# Fitting an antibody to the sheet and loops of a PH domain

A site that mixes aromatic rings, exposed backbone and charges of both signs poses a chemical problem: a binder must cover the nonpolar surface without stranding polar groups away from water. The site here lay on the PH domain of the Dictyostelium discoideum protein DDB_G0275795, and the binder was an antibody Fv. All structures and outcomes were computed predictions, not measurements.

Target sequence: PPILSGYLKKQGDKGLVRSFKKRWFLQRDTKLFYYEKEGDSEPYGFVNLPEMINVKTVDSGFELATPSRVYVFQVFKPSDLTYWTEGLKEFKK

Starting design: VH: QVQLVQSGAEVKKPGASVKVSCKAFGYTFTEFPIHWVRQAPGQGLEWVGWIDPENGETNYAQKFQGRVTMTRDTSISTAYMELSRLRSDDTAVYYCARDNLDQGWLLIWGQGTMVTVSS VL: DIQMTQSPSSVSASVGDRVTIACRASESVYLFLNWYQQRPGKAPQLLIYAADTLASGVPSRFSGSGSGTDFTLTINSLQPEDFATYYCQQGASSTTTFGGGTKLEIK

Modelled complex:
């Protein structure tokens, strides 16, 4: 399957107020790493794609559940939602 | 470019306190947690705790609860670790290190501060 | 706290050898397992993060594997600069912990 990449807004993991932050996502093998911006060499974190339980579409984005965490995303445009949700579901197959 | 610079070596007597500083350069200090890790001579790495510089939240290893206080001064991009009621087995090199943000790997380390506790 | 157990505590090896170091967690840390190299008198340096991802600038002779509770660091074809102490560290919980270390000595 094609390598997933692109900008998403990711809900933060810390604090009482969980704001959405723009991150560059880049699939490297079976991990989806995220960075402050495209071209950065040092990631802020990753999603372990083989552990993915499900992908759930919500209002302006999607949720990606894993055993360790639930990641909450917003997309920048409607076609991004299809790209990400279909791409993630195709990876799970 | 990105670095953490720690204060100099300290010699203290048992029962005293020590405060080690860790100044951040080359990045936005408030966006990343700072961890403190110590290493007694010839021994392994021992996690002491972390501080979130944005809001001052801390988390300490159980062993140090009640003796350690971590603070920061965001105006000068500096984190501090204070250890009180020192005893000889607190003799160690104390490191600060920056968390990657979300998932706990420590890429950037300070040079270490030797704290010697002797009578 | 999650207990991290490294084995062996030390190993003697020659340049060119393959060395394997094990790390076991007392409960699942998923893939949030990191490896550090520490040379004498120096601060630790991140070697591997996310169980198997090499940090920038780390030679390809290093590799990591494992998930859950059992992890391995492998060094293929040891070089003189690889004689150091190695630590695993879990980043899964808010109270991170290190393994006891493995000292790799020249034979």
């Amino acid at each position: 399957p094609p390598i997933l990449s692109g900008y998403l807004k990711k809900q933060g993991d810390k604090g009482l107020v969980r704001s959405f932050k723009k991150r560059w996502f880049l699939q490297r093998d079976t991990k989806l790493f995220y960075y402050e911006k495209e071209g950065d060499s040092e990631p802020y974190g990753f999603v372990n794609l083989p552990e993915m339980i499900n992908v759930k579409t919500v209002d302006s984005g999607f949720e990606l559940a894993t055993p360790s965490r639930v990641y909450v995303f917003q997309v920048f445009k409607p076609s991004d939602l299809t790209y990400w949700t279909e791409g993630l579901k195709e990876f799970k197959k | 470019q990105v670095q953490l610079v720690q204060s100099g070596a300290e010699v203290k007597k048992p029962g005293a306190s020590v405060k080690v500083s860790c100044k951040a350069f080359g990045y936005t200090f408030t966006e990343f947690p700072i961890h403190w890790v110590r290493q007694a001579p010839g021994q392994g790495l021992e996690w002491v705790g972390w501080i979130d510089p944005e809001n001052g939240e801390t988390n300490y290893a159980q062993k140090f609860q009640g003796r350690v206080t971590m603070t920061r001064d965001t105006s000068i991009s500096t984190a501090y670790m204070e250890l009180s009621r020192l005893r000889s087995d607190d003799t160690a090199v104390y490191y600060c290190a920056r968390d990657n943000l979300d998932q706990g790997w420590l890429l950037i380390w300070g040079q270490g501060t030797m704290v010697t506790v002797s009578s | 706290d999650i207990q991290m157990t490294q084995s062996p505590s030390s190993v003697s090896a020659s340049v060119g050898d393959r060395v394997t170091i094990a790390c076991r967690a007392s409960e699942s840390v998923y893939l949030f397992l990191n490896w550090y190299q520490q040379r004498p008198g120096k601060a630790p340096q991140l070697l591997i993060y996310a169980a198997d991802t090499l940090a920038s600038g780390v030679p390809s002779r290093f590799s990591g594997s494992g998930s859950g509770t059992d992890f391995t660091l492998t060094i293929n074809s040891l070089q003189p600069e690889d004689f150091a102490t190695y630590y695993c560290q879990q980043g899964a919980s808010s109270t991170t912990t290190f393994g006891g270390g493995t000292k790799l000595e020249i034979k």

HC and LC mark the binder's heavy and light chains, and numbering runs sequentially along each chain rather than by an antibody scheme. Each design was built on, and compared with, the best so far, called the working design.

## CDR-H3 and its surroundings

At the start, CDR-H3 lay along target Tyr44, Gly45 and Phe46, while the light chain covered nearby target Lys31, Phe33 and Asn48.

The predicted outcome of HC p.Asp102Gln/p.Gln103Tyr/p.Leu107Asn was a large loss of binding. HC Asp102 had formed a salt bridge with target Lys10 and a hydrogen bond with target Tyr34, HC Gln103 had bonded to the backbone of target Phe46, and HC Leu107 had touched target Glu42. The new design could not be placed reliably, and no one substitution could be blamed.

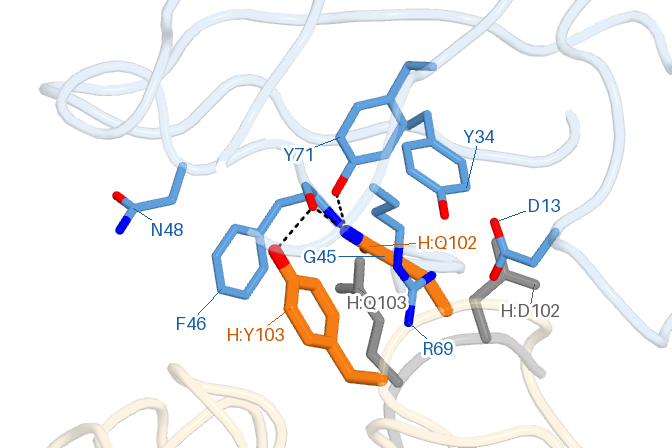
HC p.Asp102Gln/p.Gln103Tyr near target Tyr34, Phe46 and Arg69, with old side chains gray, new ones orange and target residues blue. Dashes in these pictures mark polar contacts in a single prediction; a bond that most other predictions lack is treated as absent in the text.

The takeaway for LC p.Tyr49Phe was that predicted binding held steady. Either ring at this framework position rested against target Phe33 and Pro43, suggesting that the hydroxyl added little. The working design kept tyrosine.

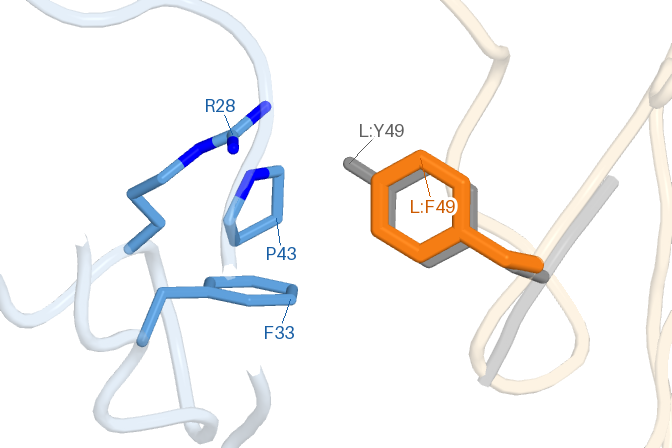
LC p.Tyr49Phe beside target Arg28, Phe33 and Pro43.

HC p.Gly104Arg yielded a tighter predicted binder and became the working design. Neither residue made a lasting target contact. Elsewhere, HC Asp52 and Glu54 gained salt bridges to target Lys14, and HC Asp102 exchanged a backbone hydrogen bond to target Arg69 for a salt bridge. The benefit may have been indirect, since replacing glycine restricts the shapes a loop can adopt.

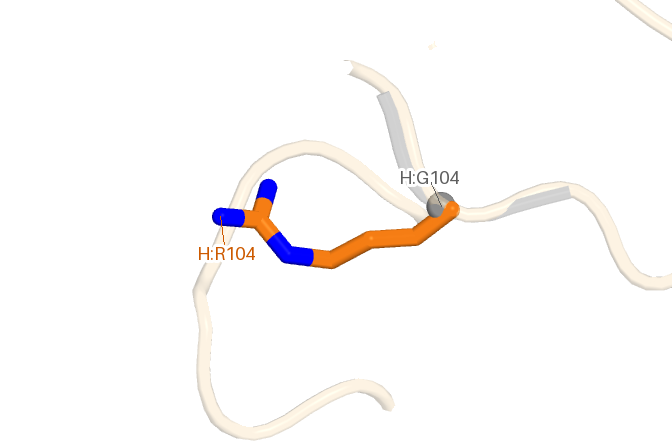
HC p.Gly104Arg, with no target residue near enough to be drawn.

For HC p.Glu54Lys/p.Asn100Gly with LC p.Phe32Asn, the computed result was a severe loss. The original residues had supplied, respectively, a salt bridge to target Lys14, a hydrogen bond to the backbone of target Tyr44, and contact with target Phe46 and Ser68. No dependable arrangement of the complex emerged afterward. Charge reversal and lost side-chain contacts were both plausible causes.

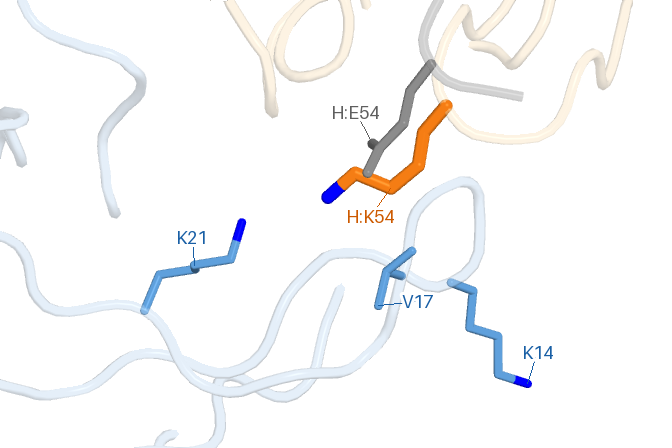
HC p.Glu54Lys near target Lys14, Val17 and Lys21.

With HC p.Gln103Gly, modelled binding deteriorated. Glutamine had lain against target Gly45 and Phe46 and hydrogen-bonded to the latter's backbone, whereas glycine only grazed Phe46. The bridge from HC Glu54 to target Lys14 also disappeared. Removing the side chain probably cost both surface coverage and a partner for the strand.

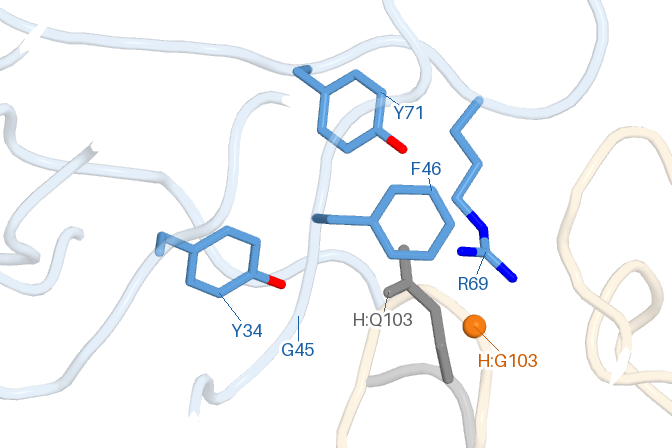
HC p.Gln103Gly beside target Gly45 and Phe46.

## CDR-L1 and CDR-H1

LC p.Leu31Ala gave a binder predicted to be tighter, and it was carried forward. Alanine reached target Phe46 and Asn48 as leucine had, and neighboring LC Tyr30 gained contact with target Glu51, although HC Arg98 lost a salt bridge to target Glu42. The smaller side chain may have let CDR-L1 settle more comfortably.

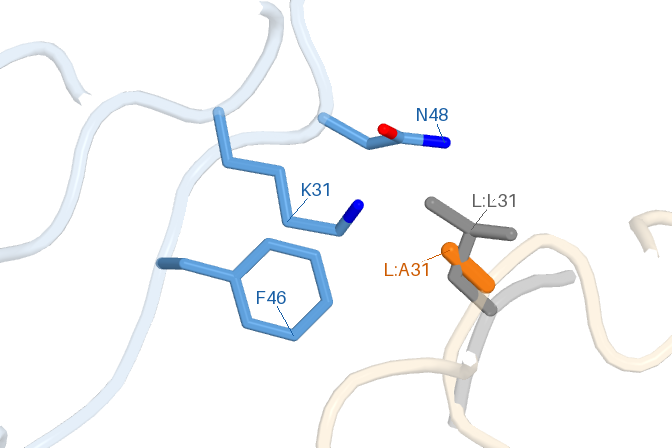
LC p.Leu31Ala near target Lys31, Phe46 and Asn48.

The outcome of LC p.Phe32Glu for predicted engagement was essentially no change. Glutamate still touched target Phe46, presumably through its methylene groups, and the bridge between HC Arg98 and target Glu42 returned. A ring seemed dispensable here, but the working design retained phenylalanine.

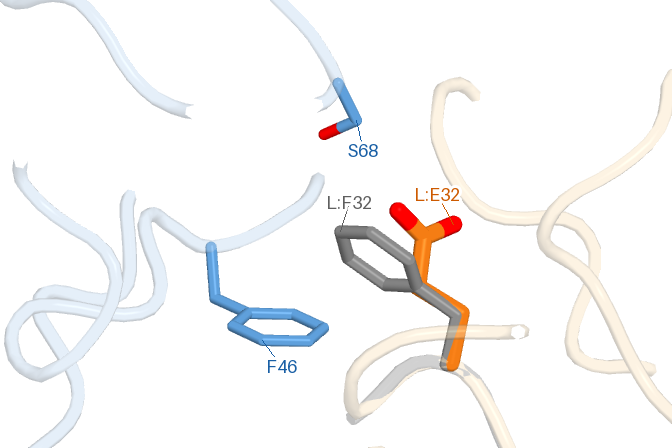
LC p.Phe32Glu beside target Phe46 and Ser68.

For HC p.Glu31Lys/p.Leu107Ile with LC p.Ala92Tyr, the takeaway was that predicted binding improved, and all three entered the working design. HC Glu31 had sat near the like charge of target Glu36. Lysine formed a salt bridge there instead, and also lay against and hydrogen-bonded to target Tyr44. LC Tyr92 reached target Ser68, where alanine had made no stable contact, while HC Ile107 gave up leucine's contact with target Glu42. Turning repulsion into attraction was an appealing explanation, but its share was not isolated.

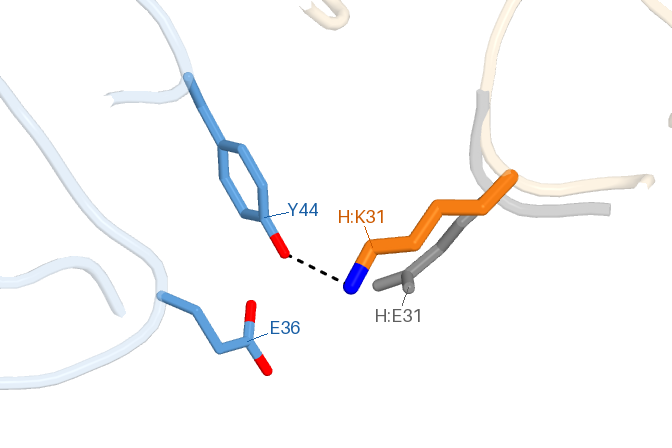
HC p.Glu31Lys beside target Glu36 and Tyr44.

Applied to this binder, LC p.Ala31Glu yielded looser predicted binding. Alanine had by now touched only target Phe46. Glutamate added target Lys31 and Asn48 but brought its charge close to target Glu51, and that repulsion may have outweighed the extra contact.

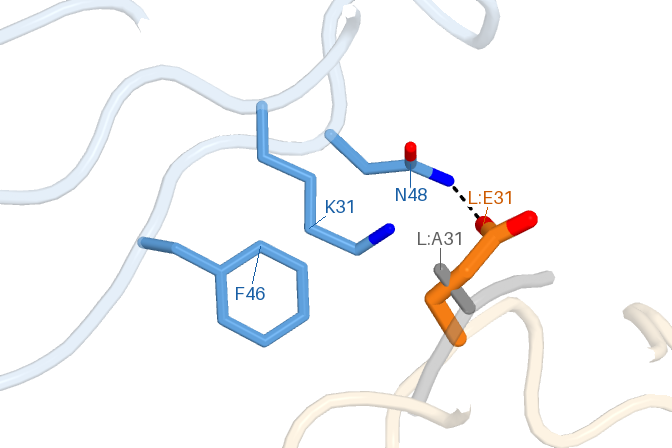
LC p.Ala31Glu near target Lys31, Phe46 and Asn48.

## The polar residues of CDR-H3

The computed outcome of HC p.Asn100Asp was a large loss of engagement. Asparagine had hydrogen-bonded to the backbone of target Tyr44, while aspartate merely leaned against that residue, and HC Lys31 lost its own hold on it. An amide can donate a hydrogen bond and a similarly shaped carboxylate cannot, which likely explained the cost.

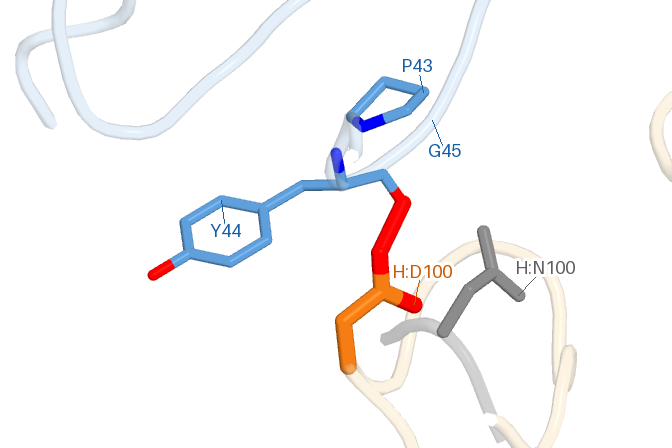
HC p.Asn100Asp alongside target Pro43, Tyr44 and Gly45.

With HC p.Asp102Trp, predicted binding deteriorated sharply. Despite lying near target Asp13, aspartate had bridged target Lys10 and Arg69, hydrogen-bonded to target Tyr34 and paired its backbone with that of target Tyr44. Tryptophan instead lay against target Asp13 and Lys14, and HC Gln103 let go of target Phe46. A bulky neutral ring apparently could not replace a compact anion between basic groups.

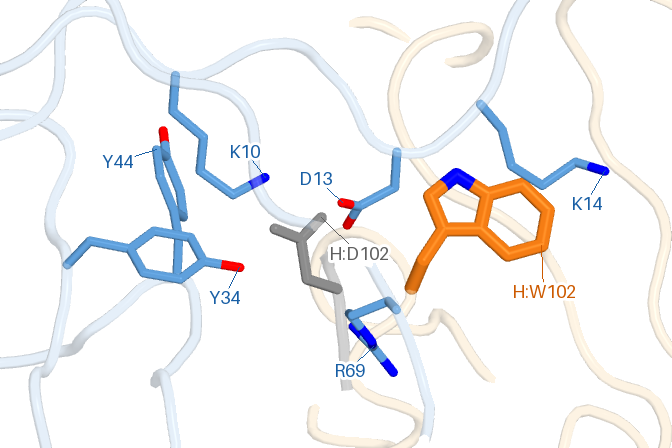
HC p.Asp102Trp among target Lys10, Asp13, Lys14, Tyr34 and Arg69.

## The surface around target Phe33 and Phe46

HC p.Trp50Asp/p.Trp105Ile with LC p.Tyr49Lys produced a far looser binder in the prediction. HC Trp105 had covered target Pro43, Gly45 and Phe46, whereas isoleucine made no persistent contact. LC Lys49 kept target Pro43 but lost Phe33, and HC position 50 had no regular target partner in either form. Lost aromatic coverage was a reasonable inference, though effects within the antibody could not be excluded.

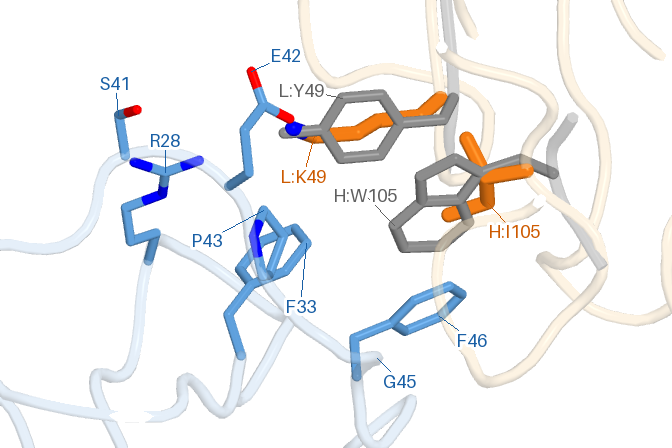
LC p.Tyr49Lys and HC p.Trp105Ile near target Phe33, Pro43 and Phe46.

The modelled result of LC p.Phe32Pro/p.Tyr49Thr/p.Tyr92Phe was a steep fall in binding. LC Pro32 kept target Phe46 but lost Asn48, LC Thr49 no longer reached target Phe33 or Pro43, and LC Phe92 preserved the contact with target Ser68. The missing ring at LC position 49 or proline's constraint on CDR-L1 could each have contributed.

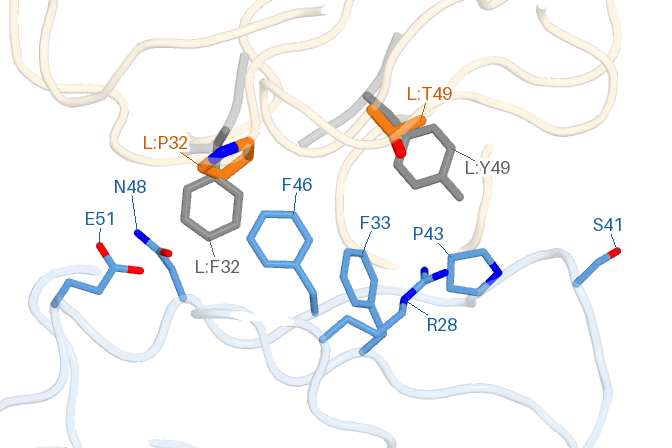
LC p.Phe32Pro/p.Tyr49Thr near target Phe33, Pro43, Phe46 and Asn48.

The takeaway for LC p.Ala50Tyr was that expected binding worsened greatly. Alanine had nestled against target Lys31, Phe33 and Phe46, with its backbone hydrogen-bonded to that lysine. Tyrosine met target Phe46 and Asn48 and bonded to target Glu51, while the antibody shifted and HC Lys31 parted from target Tyr44. The ring was probably too large for the space that a methyl group had filled.

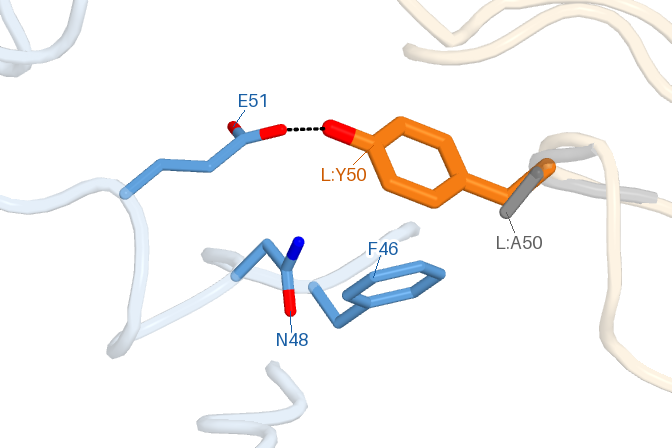
LC p.Ala50Tyr near target Phe46, Asn48 and Glu51, with the old binder overlaid on the new pose.

LC p.Phe32Glu, tried again in this later background, yielded a binder predicted to be about equivalent to the working design, and it was not adopted. Contact with target Phe46 survived, while that with target Asn48 vanished, as did the bridge from HC Asp102 to target Arg69. Neither lost interaction therefore seemed essential.

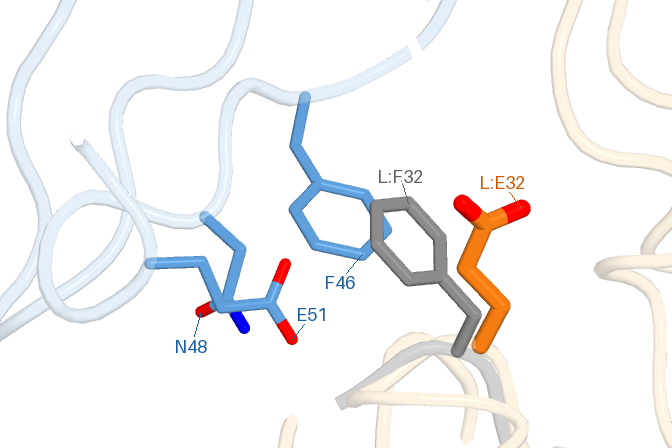
LC p.Phe32Glu beside target Phe46, Asn48 and Glu51.

The outcome of HC p.Trp105Tyr was a large loss in predicted affinity. Tyrosine traded tryptophan's coverage of target Pro43, Gly45 and Phe46 for a hydrogen bond to the proline's backbone, and HC Gln103 lost its bond to the backbone of target Phe46. Because glycine has no side chain, target Gly45 plausibly offered a flat bed better suited to the broad indole.

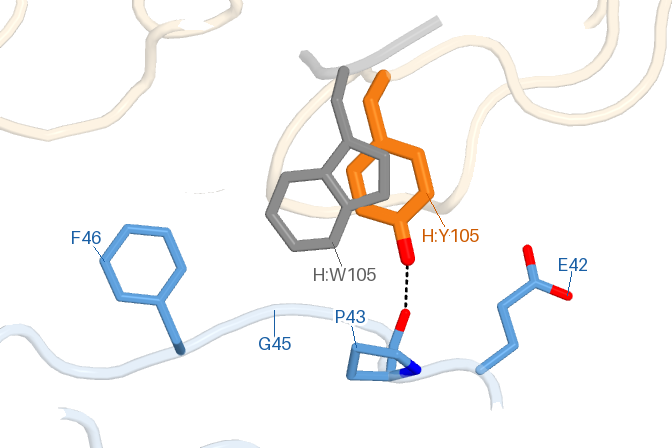
HC p.Trp105Tyr beside target Pro43, Gly45 and Phe46.

With HC p.Lys31Phe and LC p.Ala31Thr/p.Tyr49Phe, computed binding weakened. HC Phe31 lacked the salt bridge to target Glu36 and only brushed target Tyr44. LC Thr31 still met target Phe46, and LC Phe49 still met target Phe33 and Pro43. Since LC p.Tyr49Phe had earlier been neutral alone, suspicion fell on the lost lysine or the bulkier threonine.

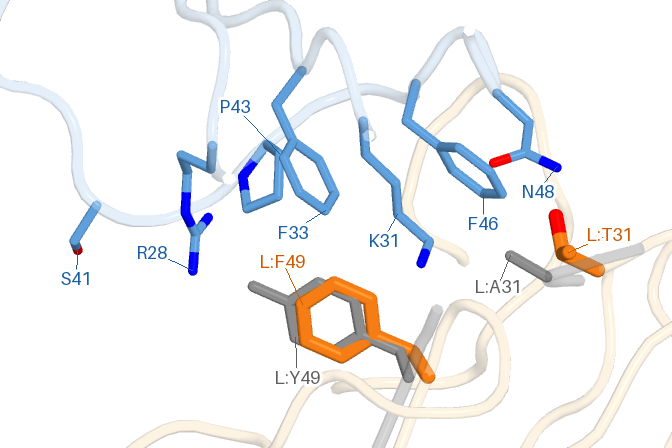
LC p.Ala31Thr/p.Tyr49Phe near target Phe33, Pro43 and Phe46.

HC p.Gln103Val gave a looser predicted binder. Valine preserved contact with target Gly45 and Phe46, but its side chain could not hydrogen-bond to their backbone, and HC Asn100 switched its bond from the backbone of target Tyr44 to that of Pro43. Together with the glycine variant, this suggested that glutamine's amide mattered beyond simply filling space.

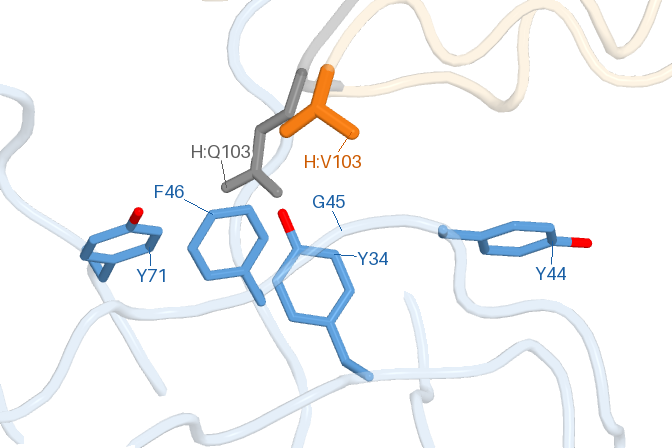
HC p.Gln103Val alongside target Tyr44, Gly45 and Phe46.

## The whole interface

The best design overall carried HC p.Glu31Lys/p.Gly104Arg/p.Leu107Ile and LC p.Leu31Ala/p.Ala92Tyr. It was predicted to bind far better than the starting design, with a confidently modelled interface.

Final design: VH: QVQLVQSGAEVKKPGASVKVSCKAFGYTFTKFPIHWVRQAPGQGLEWVGWIDPENGETNYAQKFQGRVTMTRDTSISTAYMELSRLRSDDTAVYYCARDNLDQRWLIIWGQGTMVTVSS VL: DIQMTQSPSSVSASVGDRVTIACRASESVYAFLNWYQQRPGKAPQLLIYAADTLASGVPSRFSGSGSGTDFTLTINSLQPEDFATYYCQQGYSSTTTFGGGTKLEIK

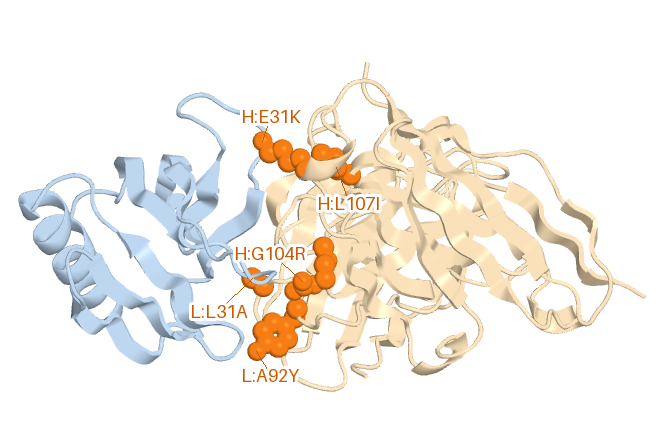
The final complex, with the target pale blue, the binder pale orange and side chains that differ from the start as orange spheres.

The predictions favored a CDR-H3 that matched both the backbone and the side chains around target Tyr44 to Phe46. That meant amides at HC positions 100 and 103 for backbone hydrogen bonds, aspartate at HC 102 facing target Lys10 and Tyr34, and tryptophan at HC 105 across target Pro43, Gly45 and Phe46. Arginine was preferred to glycine at HC 104, apparently indirectly. Lysine at HC 31 opposite target Glu36 and tyrosine at LC 92 were supported only in combination with other substitutions.

On the light chain, the predictions favored alanine at positions 31 and 50, accepted either tyrosine or phenylalanine at 49, and tolerated glutamate in place of phenylalanine at 32. They argued against large rings at LC 50 or HC 102, negative charge at LC 31 or HC 100, a smaller side chain at HC 105, and removal of the amide at HC 103.